Antibody Fv design against a MutS-like N-terminal domain

The target is a DNA mismatch repair protein MutS-like N-terminal domain-containing protein from Chitinophagaceae.

Target sequence: MSELLKQYKAIKEKYMDAILLFRVGDFYESFDEDAKTVSRCAGIILNDAKRRHAIQYCASLPANTLDTVLRKLVNAGYRVAICEQLEDPKSTKGLARRGVTGLLKPS

Starting heavy and light chains, each numbered sequentially: VH: EVQLVESGGGLVKPGGSLRLSCAASGYSLVIYFMHWVRQAPGKGLEWIGYIFANLDYAHYNEKFKTRFTISVDKAKNSAYLQMNSLRAEDTAVYYCTRLLFVIYGFDYWGQGTLVTVSS VL: DIQMTQSPSSLSASVGDRVTITCRASEDIDDLLAWYQQKPGKVPKLLIYDADSLDTGVPSRFSGTGSGTDYTLTISSLQPEDVATYFCQQFYSSPYTFGQGTKLEIK

Folding the sequences together gives this model.
Amino acid sequence: MSELLKQYKAIKEKYMDAILLFRVGDFYESFDEDAKTVSRCAGIILNDAKRRHAIQYCASLPANTLDTVLRKLVNAGYRVAICEQLEDPKSTKGLARRGVTGLLKPS
Amino acid sequence: EVQLVESGGGLVKPGGSLRLSCAASGYSLVIYFMHWVRQAPGKGLEWIGYIFANLDYAHYNEKFKTRFTISVDKAKNSAYLQMNSLRAEDTAVYYCTRLLFVIYGFDYWGQGTLVTVSS
Amino acid sequence: DIQMTQSPSSLSASVGDRVTITCRASEDIDDLLAWYQQKPGKVPKLLIYDADSLDTGVPSRFSGTGSGTDYTLTISSLQPEDVATYFCQQFYSSPYTFGQGTKLEIK
């Protein structure tokens, strides 16, 4: 299992009650049940990720479309955790560390 | 069966314009990011940009942003590359290719269409 | 822009040889790296994604390793059909740049 997926799972375990938008490069990714919710609520296409057995579904959005997708999710009544890359890749010896920097709740 | 078919290449004079098409079949093009990549004869690969059809959002390599436009026609399951102010250096085979998301890479490529920019 | 530098630019090897091609990124790319094979007169074909995962149908003699800025494609036992140019590509930050290519020939 890739180090990226290990990091995702570790963070998701802390935010099981929220939709996790997980930063990967220029994109935010959502997986499995979160991906289904993102797809349904924000109109993001749900993709079958069968190539990675630990992930069944994914929904990907360009990072600069985040505000549009967030508004749709929060308006639909979901808590959303925004996971950012916390380290400059040039200053690390591997996969950049990530952490949740925002938690949005419905009004 | 998944297929990507580019068309619209040909000979064009410097300063001219050309629109390339990429027809997708065997899947709905809104499922993947559609990218354009080019390869000058005997040279390496150069990324041009993509369109995310779901949000009608295109993103470009800054090198091409002022001259090239990527668009989609969802009803025809097709993507387009509009190229303006063409130069001799734009001579290349142009590919469309698809991306599910960044960790999976470009898994299907079209056969390419040749664009020749010459006086 | 992230520069991808491949080494060597070309090599010649015998059938059965172990072949190693390297790809160095100018900054950490978070394992977001793919390898492609382009046989003469053909279009590029995905070999490896996520730095170390084989695409469906790729022979097991191909493998990918690496992290951070340094990545390696290995062919454990070179076959005649492996004559091609090999490219790496990063997906961390646009423009999603390719390496300049490594041309592999059989002696």

All structures and binding effects described here are computational predictions, not measurements.

1. Relative to the starting sequence, light Ser53 to Asp is predicted to leave association with the target about the same. Neither side chain holds a steady contact from this CDR-L2 position, so the added charge apparently finds no partner. The mutation is not kept.

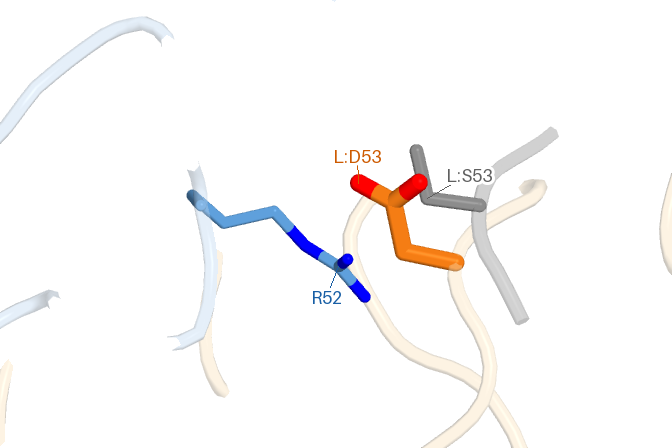
Light Ser53 to Asp, with the old side chain in gray, the new one in orange and target Arg52 in blue. Each close-up shows one of several predicted models, with close polar atoms joined by dashes; only those that persist from model to model count as bonds in the text.

2. Once heavy Ile31 to Met and heavy Phe33 to Leu are made, the predicted interaction is undermined. In the parent sequence, these CDR-H1 residues lie against the target, Ile31 on its Ile45 and Phe33 on its Phe27, Ser60 and Pro62. The variant has no reliable placement. Losing the flat ring is a plausible cause, though the mutations are not tested separately. Both are dropped.

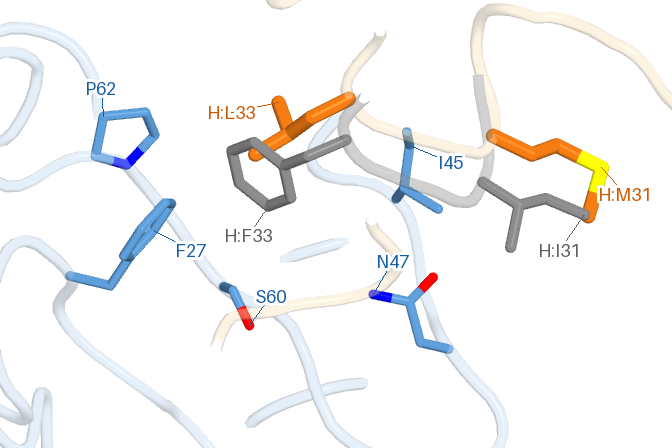
Heavy Ile31 to Met and Phe33 to Leu, with target Phe27, Ile45, Ser60 and Pro62.

3. The variant with heavy Phe33 to Tyr and heavy Asn54 to Gln is predicted to be a far better binder than the parent sequence. Tyr33 retains the ring contacts and adds hydrogen bonds to target Ser60 and the backbone of target Leu61. In CDR-H2, Asn54 bonds to the target backbone at Gly43, whereas the longer Gln54 bonds to the backbone at Ile45 and rests against that residue. Heavy Phe52 also gains contact with target Leu61. Either mutation could account for the gain, and both enter the parent sequence.

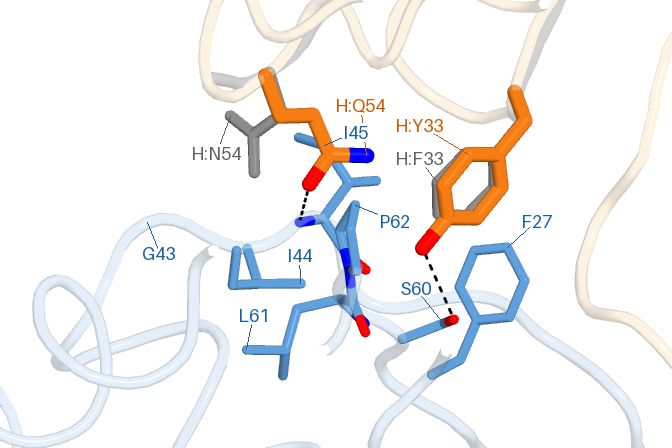
Heavy Phe33 to Tyr and Asn54 to Gln, with target Phe27, Gly43, Ile45, Ser60 and Leu61.

4. In silico, heavy Tyr57 to Lys should lower affinity sharply. This CDR-H2 tyrosine covers target Pro62, Asn64 and Thr65 and hydrogen-bonds to Asn64. With lysine, the complex cannot be modelled with confidence. A flexible, charged chain is probably a poor substitute for a ring on this uncharged patch, and Tyr57 stays.

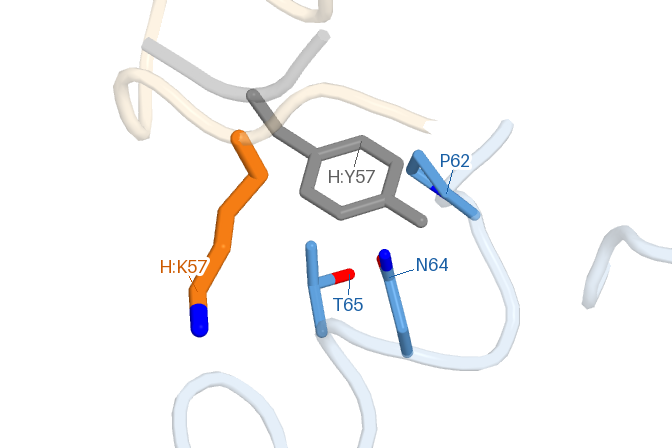
Heavy Tyr57 to Lys, with target Pro62, Asn64 and Thr65.

5. The predicted effect of light Asp30 to Phe on binding is about neutral. Asp30, in CDR-L1, touches target Leu95 and forms a salt bridge with target Arg98, while phenylalanine lies against target Ala96 instead. The salt bridge seems dispensable, or else the new packing offsets its loss. The parent sequence is unchanged.

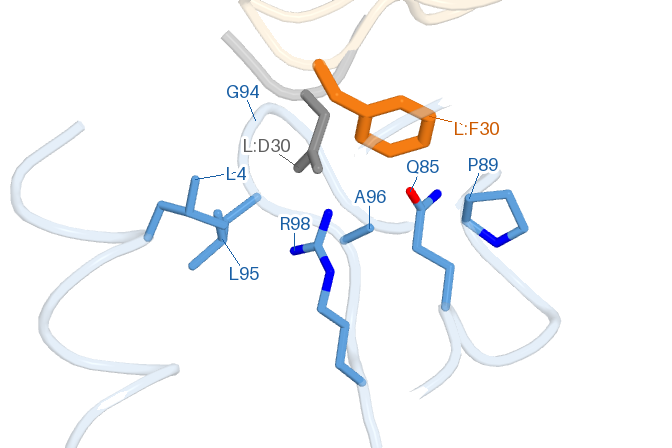
Light Asp30 to Phe, with target Leu95, Ala96 and Arg98.

6. Relative to the parent sequence, light Tyr49 to Gly weakens the predicted association. The framework tyrosine rests on target His53, and glycine makes no lasting contact. Heavy Tyr33 and Phe52 also lose their contacts with target Leu61. The His53 contact disappears harmlessly in round 5, so the cost more likely comes from removing a large side chain that supports the binding loops. Tyr49 is retained.

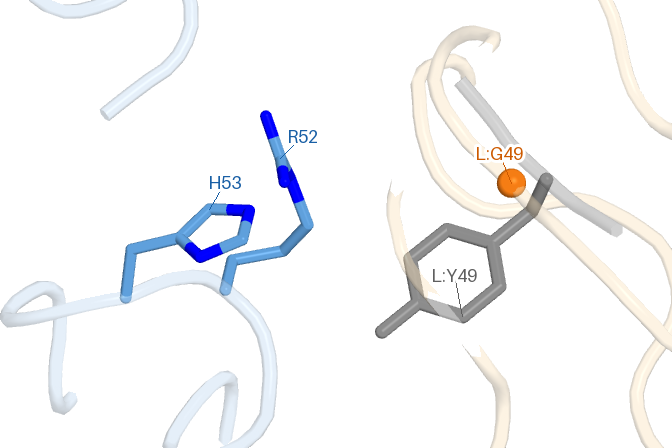
Light Tyr49 to Gly, with target Arg52 and His53.

7. Once heavy Tyr33 to Asn and light Glu27 to Asp are made, the modelled interaction is severely undermined. Asn33 only grazes target Phe27, losing the tyrosine's broad packing and both hydrogen bonds. The shorter Asp27, in CDR-L1, gives up a salt bridge to target Lys90. Heavy Val30, Phe52 and Leu55 lose hydrophobic contacts too. With round 2, this suggests that heavy position 33 needs a ring, although each test includes a second mutation. Neither change is kept.

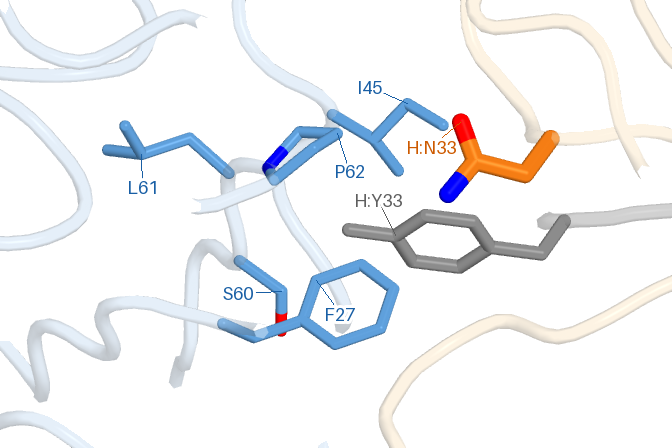
Heavy Tyr33 to Asn, with target Phe27, Ser60, Leu61 and Pro62.

8. The variant with light Leu32 to Tyr and light Tyr96 to Asn is predicted to bind far worse than the parent sequence. Leu32, in CDR-L1, sits against target Val24, while Tyr96, in CDR-L3, hydrogen-bonds to target Asp26 and touches target Phe27. No dependable pose emerges for the variant. Crowding at position 32 or lost reach at 96 could be responsible, and both mutations are discarded.

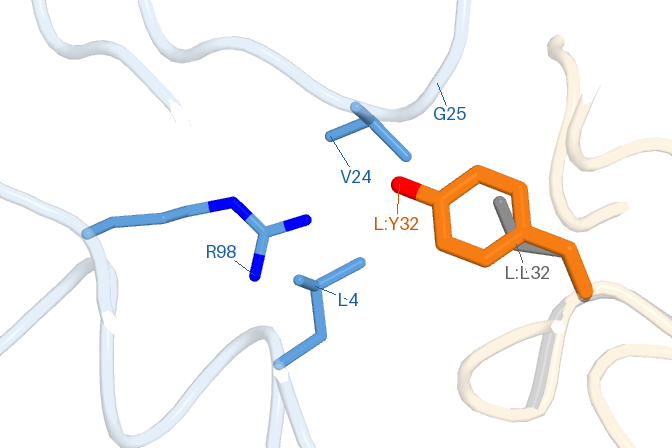
Light Leu32 to Tyr, laid onto the parent sequence's pose, with target Leu4, Val24, Gly25 and Arg98.

9. In silico, heavy Leu100 to Glu should raise affinity. Leu100, in CDR-H3, lies against target Asn47 and Cys58, whereas glutamate only brushes target Asn47 and Arg52. Elsewhere, heavy Tyr32 reaches target Asn47, light Asp31 meets target Leu95, and light Asp28 forms a salt bridge with target Lys90. Glutamate's own contacts do not explain the gain, though its negative charge may suit the nearby target Arg51 and Arg52. Glu100 joins the parent sequence.

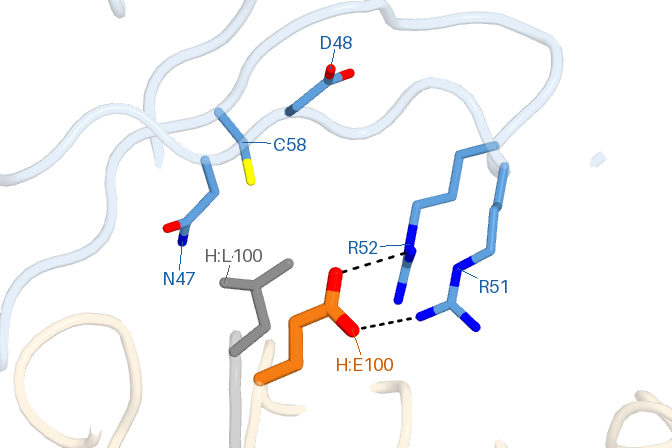
Heavy Leu100 to Glu, with target Asn47, Arg51, Arg52 and Cys58.

10. The predicted effect of heavy Gln54 to Leu with heavy Leu55 to Phe is strongly detrimental. Leu54 touches target Gly43 and Ile44 but cannot make glutamine's hydrogen bond to the Ile45 backbone. Phe55 keeps leucine's contacts with target Ile44 and Thr65 and extends to Thr68 and Val69. The pose shifts, however, and heavy Tyr33 loses its bond to target Ser60. The extra hydrophobic contact apparently cannot compensate, and the pair is rejected.

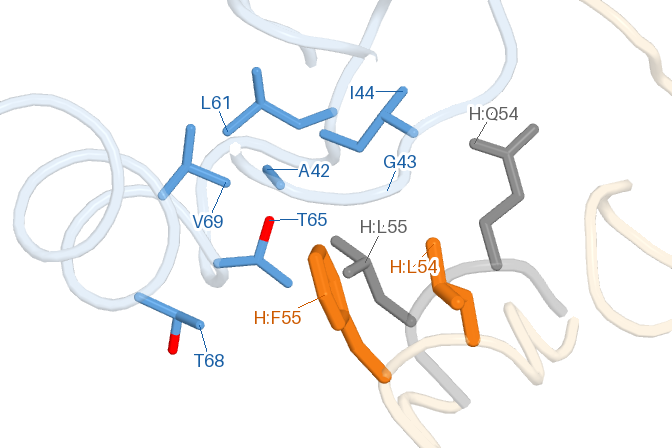
Heavy Gln54 to Leu and Leu55 to Phe, with target Gly43, Ile44, Thr65, Thr68 and Val69.

11. Relative to the parent sequence, heavy Tyr50 to Phe with heavy Phe52 to His greatly weakens the predicted association. Position 50 still contacts target Phe27 and Pro62. His52 keeps target Pro62 and bonds to the backbone of target Ser60, but loses phenylalanine's packing against Ile44 and Leu61. Heavy Gln54 also loses its bond to the target backbone. A smaller, polar ring may fit this hydrophobic patch poorly, though the missing hydroxyl at 50 could also matter. Neither mutation is carried forward.

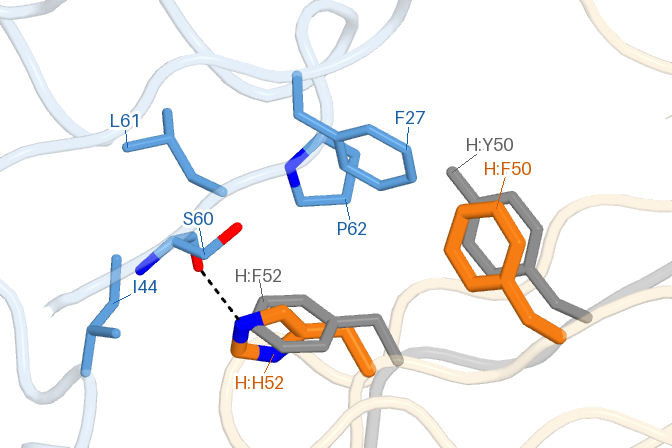
Heavy Tyr50 to Phe and Phe52 to His, with target Phe27, Ile44, Ser60, Leu61 and Pro62.

12. Once heavy Phe101 to Pro and light Tyr92 to Arg are made, the predicted interaction is strengthened. Phe101 lies on target Glu29 and Phe31, while proline contacts target Asn47 and Ser60. Heavy Val102 moves from target Val24 and Phe27 to Glu29 and Phe31, and heavy Leu99 picks up Phe27. In CDR-L3, both Tyr92 and Arg92 merely skim target Gly25, Asp26 and Gln85, with arginine also nearing Glu87. Proline may reshape CDR-H3 favorably and arginine may suit its acidic surroundings, but their contributions cannot be separated. Both enter the parent sequence.

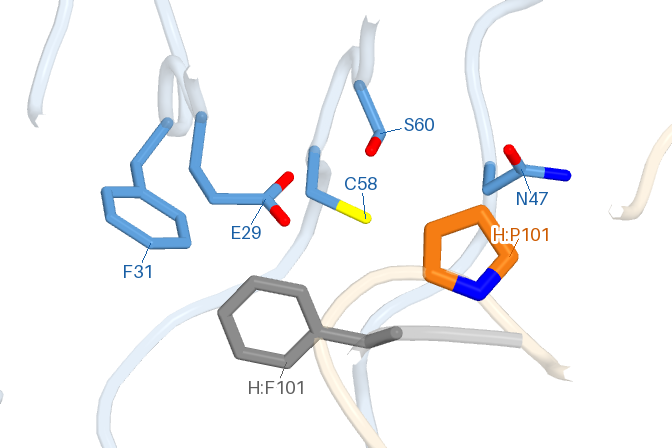
Heavy Phe101 to Pro, with target Glu29, Phe31, Asn47 and Ser60.

13. The variant with heavy Ile103 to Val and light Asp55 to Ser is predicted to bind about as well as the parent sequence. Ile103 touches target Arg51 and Arg52, and the shorter valine reaches only Arg52. Ser55, in CDR-L2, loses aspartate's salt bridge to Arg51. Light Asp50 and the heavy Val102 backbone also lose their polar links to Arg52. These contacts seem to contribute little, perhaps because exposed arginines are mobile and well solvated. The mutations are not kept.

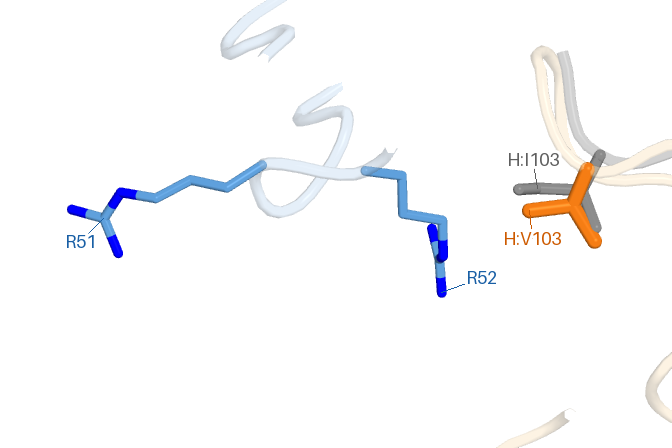
Heavy Ile103 to Val, with target Arg51 and Arg52.

14. In silico, heavy Tyr33 to Phe with light Asp55 to Glu should leave affinity about the same. Glu55 preserves the salt bridge to target Arg51. Phe33 still lies on target Phe27 and Pro62 but loses the hydrogen bonds to Ser60 and Leu61. The ring therefore appears to matter more than the hydroxyl in this background, which cautions against crediting round 3 to tyrosine alone. The parent sequence stands.

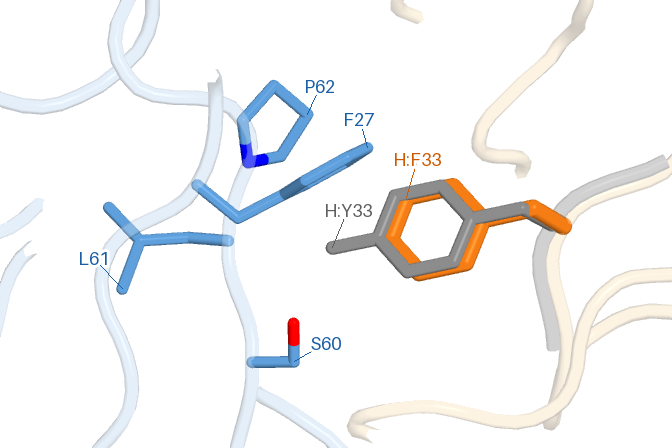
Heavy Tyr33 to Phe, with target Phe27, Ser60, Leu61 and Pro62.

15. The predicted effect of light Asp31 to Leu with light Ser94 to Asp is roughly neutral. In CDR-L1, Asp31 makes only glancing contact with target Gly94 and Leu95, while leucine settles against Leu95. In CDR-L3, Asp94 keeps the backbone hydrogen bond to target Asp26 but brings two negative charges together. Better packing and repulsion may cancel, or both may be minor. Neither mutation is adopted.

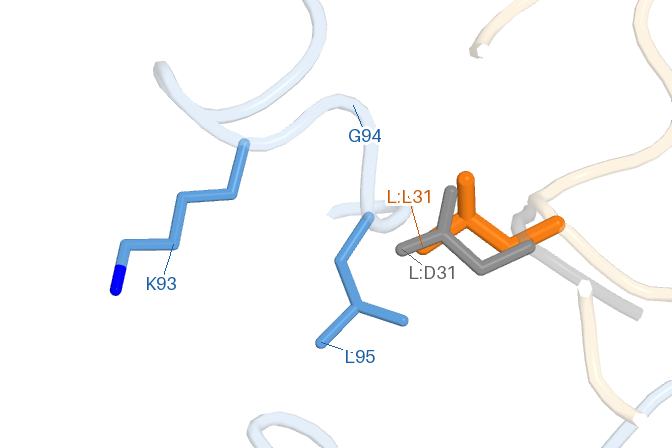
Light Asp31 to Leu, with target Lys93, Gly94 and Leu95.

16. Relative to the parent sequence, heavy Gln54 to Met with heavy Leu55 to Trp greatly weakens the predicted association. Met54 still touches target Ile45 but lacks the hydrogen bond to its backbone. Trp55 adds target Thr68 and Val69 to leucine's contacts, while heavy Val30 loses target Ile45 and heavy Tyr33 loses its bond to target Leu61. As in round 10, the cause could be the missing amide at 54, the bulk at 55, or both. The pair is dropped.

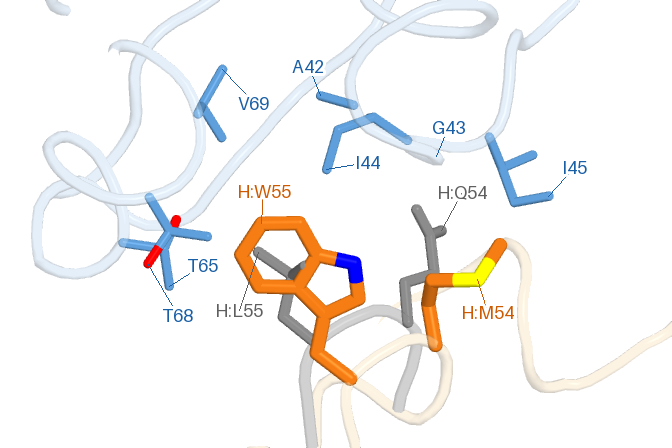
Heavy Gln54 to Met and Leu55 to Trp, with target Ile44, Ile45, Thr65, Thr68 and Val69.

17. Once light Tyr49 to Arg is made, the predicted interaction is largely preserved. Tyr49 by now only grazes target Arg51 and Arg52, and arginine places a like charge near Arg52. Heavy Val102 loses its contacts with target Arg52, but its backbone gains a bond to target Glu29. Compared with glycine in round 6, this suggests that position 49 needs a substantial side chain more than a ring, although the parent sequence has changed since then. The mutation is not kept.

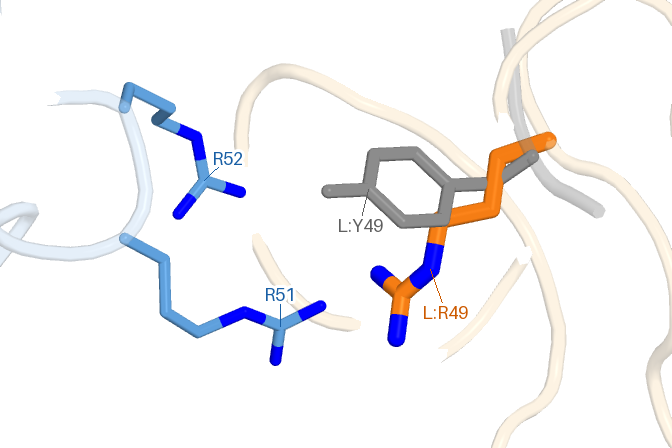
Light Tyr49 to Arg, with target Arg51 and Arg52.

The best design comes from round 12 and carries heavy Phe33 to Tyr, Asn54 to Gln, Leu100 to Glu and Phe101 to Pro, plus light Tyr92 to Arg. It is predicted to bind far better than the starting design, with a confidently modelled interface in which heavy Glu100 forms a salt bridge with target Arg51.

Final sequence: VH: EVQLVESGGGLVKPGGSLRLSCAASGYSLVIYYMHWVRQAPGKGLEWIGYIFAQLDYAHYNEKFKTRFTISVDKAKNSAYLQMNSLRAEDTAVYYCTRLEPVIYGFDYWGQGTLVTVSS VL: DIQMTQSPSSLSASVGDRVTITCRASEDIDDLLAWYQQKPGKVPKLLIYDADSLDTGVPSRFSGTGSGTDYTLTISSLQPEDVATYFCQQFRSSPYTFGQGTKLEIK

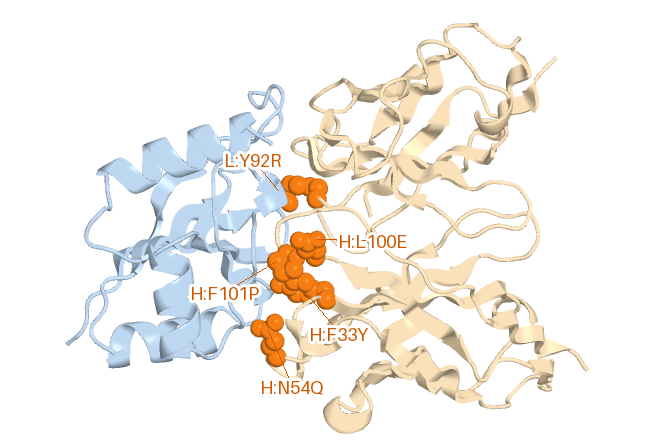
The final complex, with the target in pale blue, the antibody in pale orange and the side chains that differ from the start as orange spheres.

The predictions favor a binder whose heavy chain covers target Phe27, Ile44, Ile45 and Ser60 through Thr65. That means Tyr or Phe at heavy 33, Tyr at heavy 57 and, on the evidence of paired mutations, Tyr50 with Phe52 and Gln54 with Leu55. The last pair supplies an amide for the target backbone beside a modest hydrophobic side chain. In CDR-H3, the predictions favor Glu100 near the target's arginines and Pro101, tested only together with light Arg92. On the light chain, they favor keeping Leu32 and Tyr96 against target Val24 through Phe27, and a large side chain at 49.

The changes that fare poorly in the predictions are removing the ring at heavy 33 or 57, pairing a nonpolar heavy 54 with an aromatic 55, combining heavy Phe50 with His52 or light Tyr32 with Asn96, and putting glycine at light 49. The substitutions tried at light 30, 31, 53, 55 and 94 and heavy 103 make little predicted difference, even when they remove a salt bridge.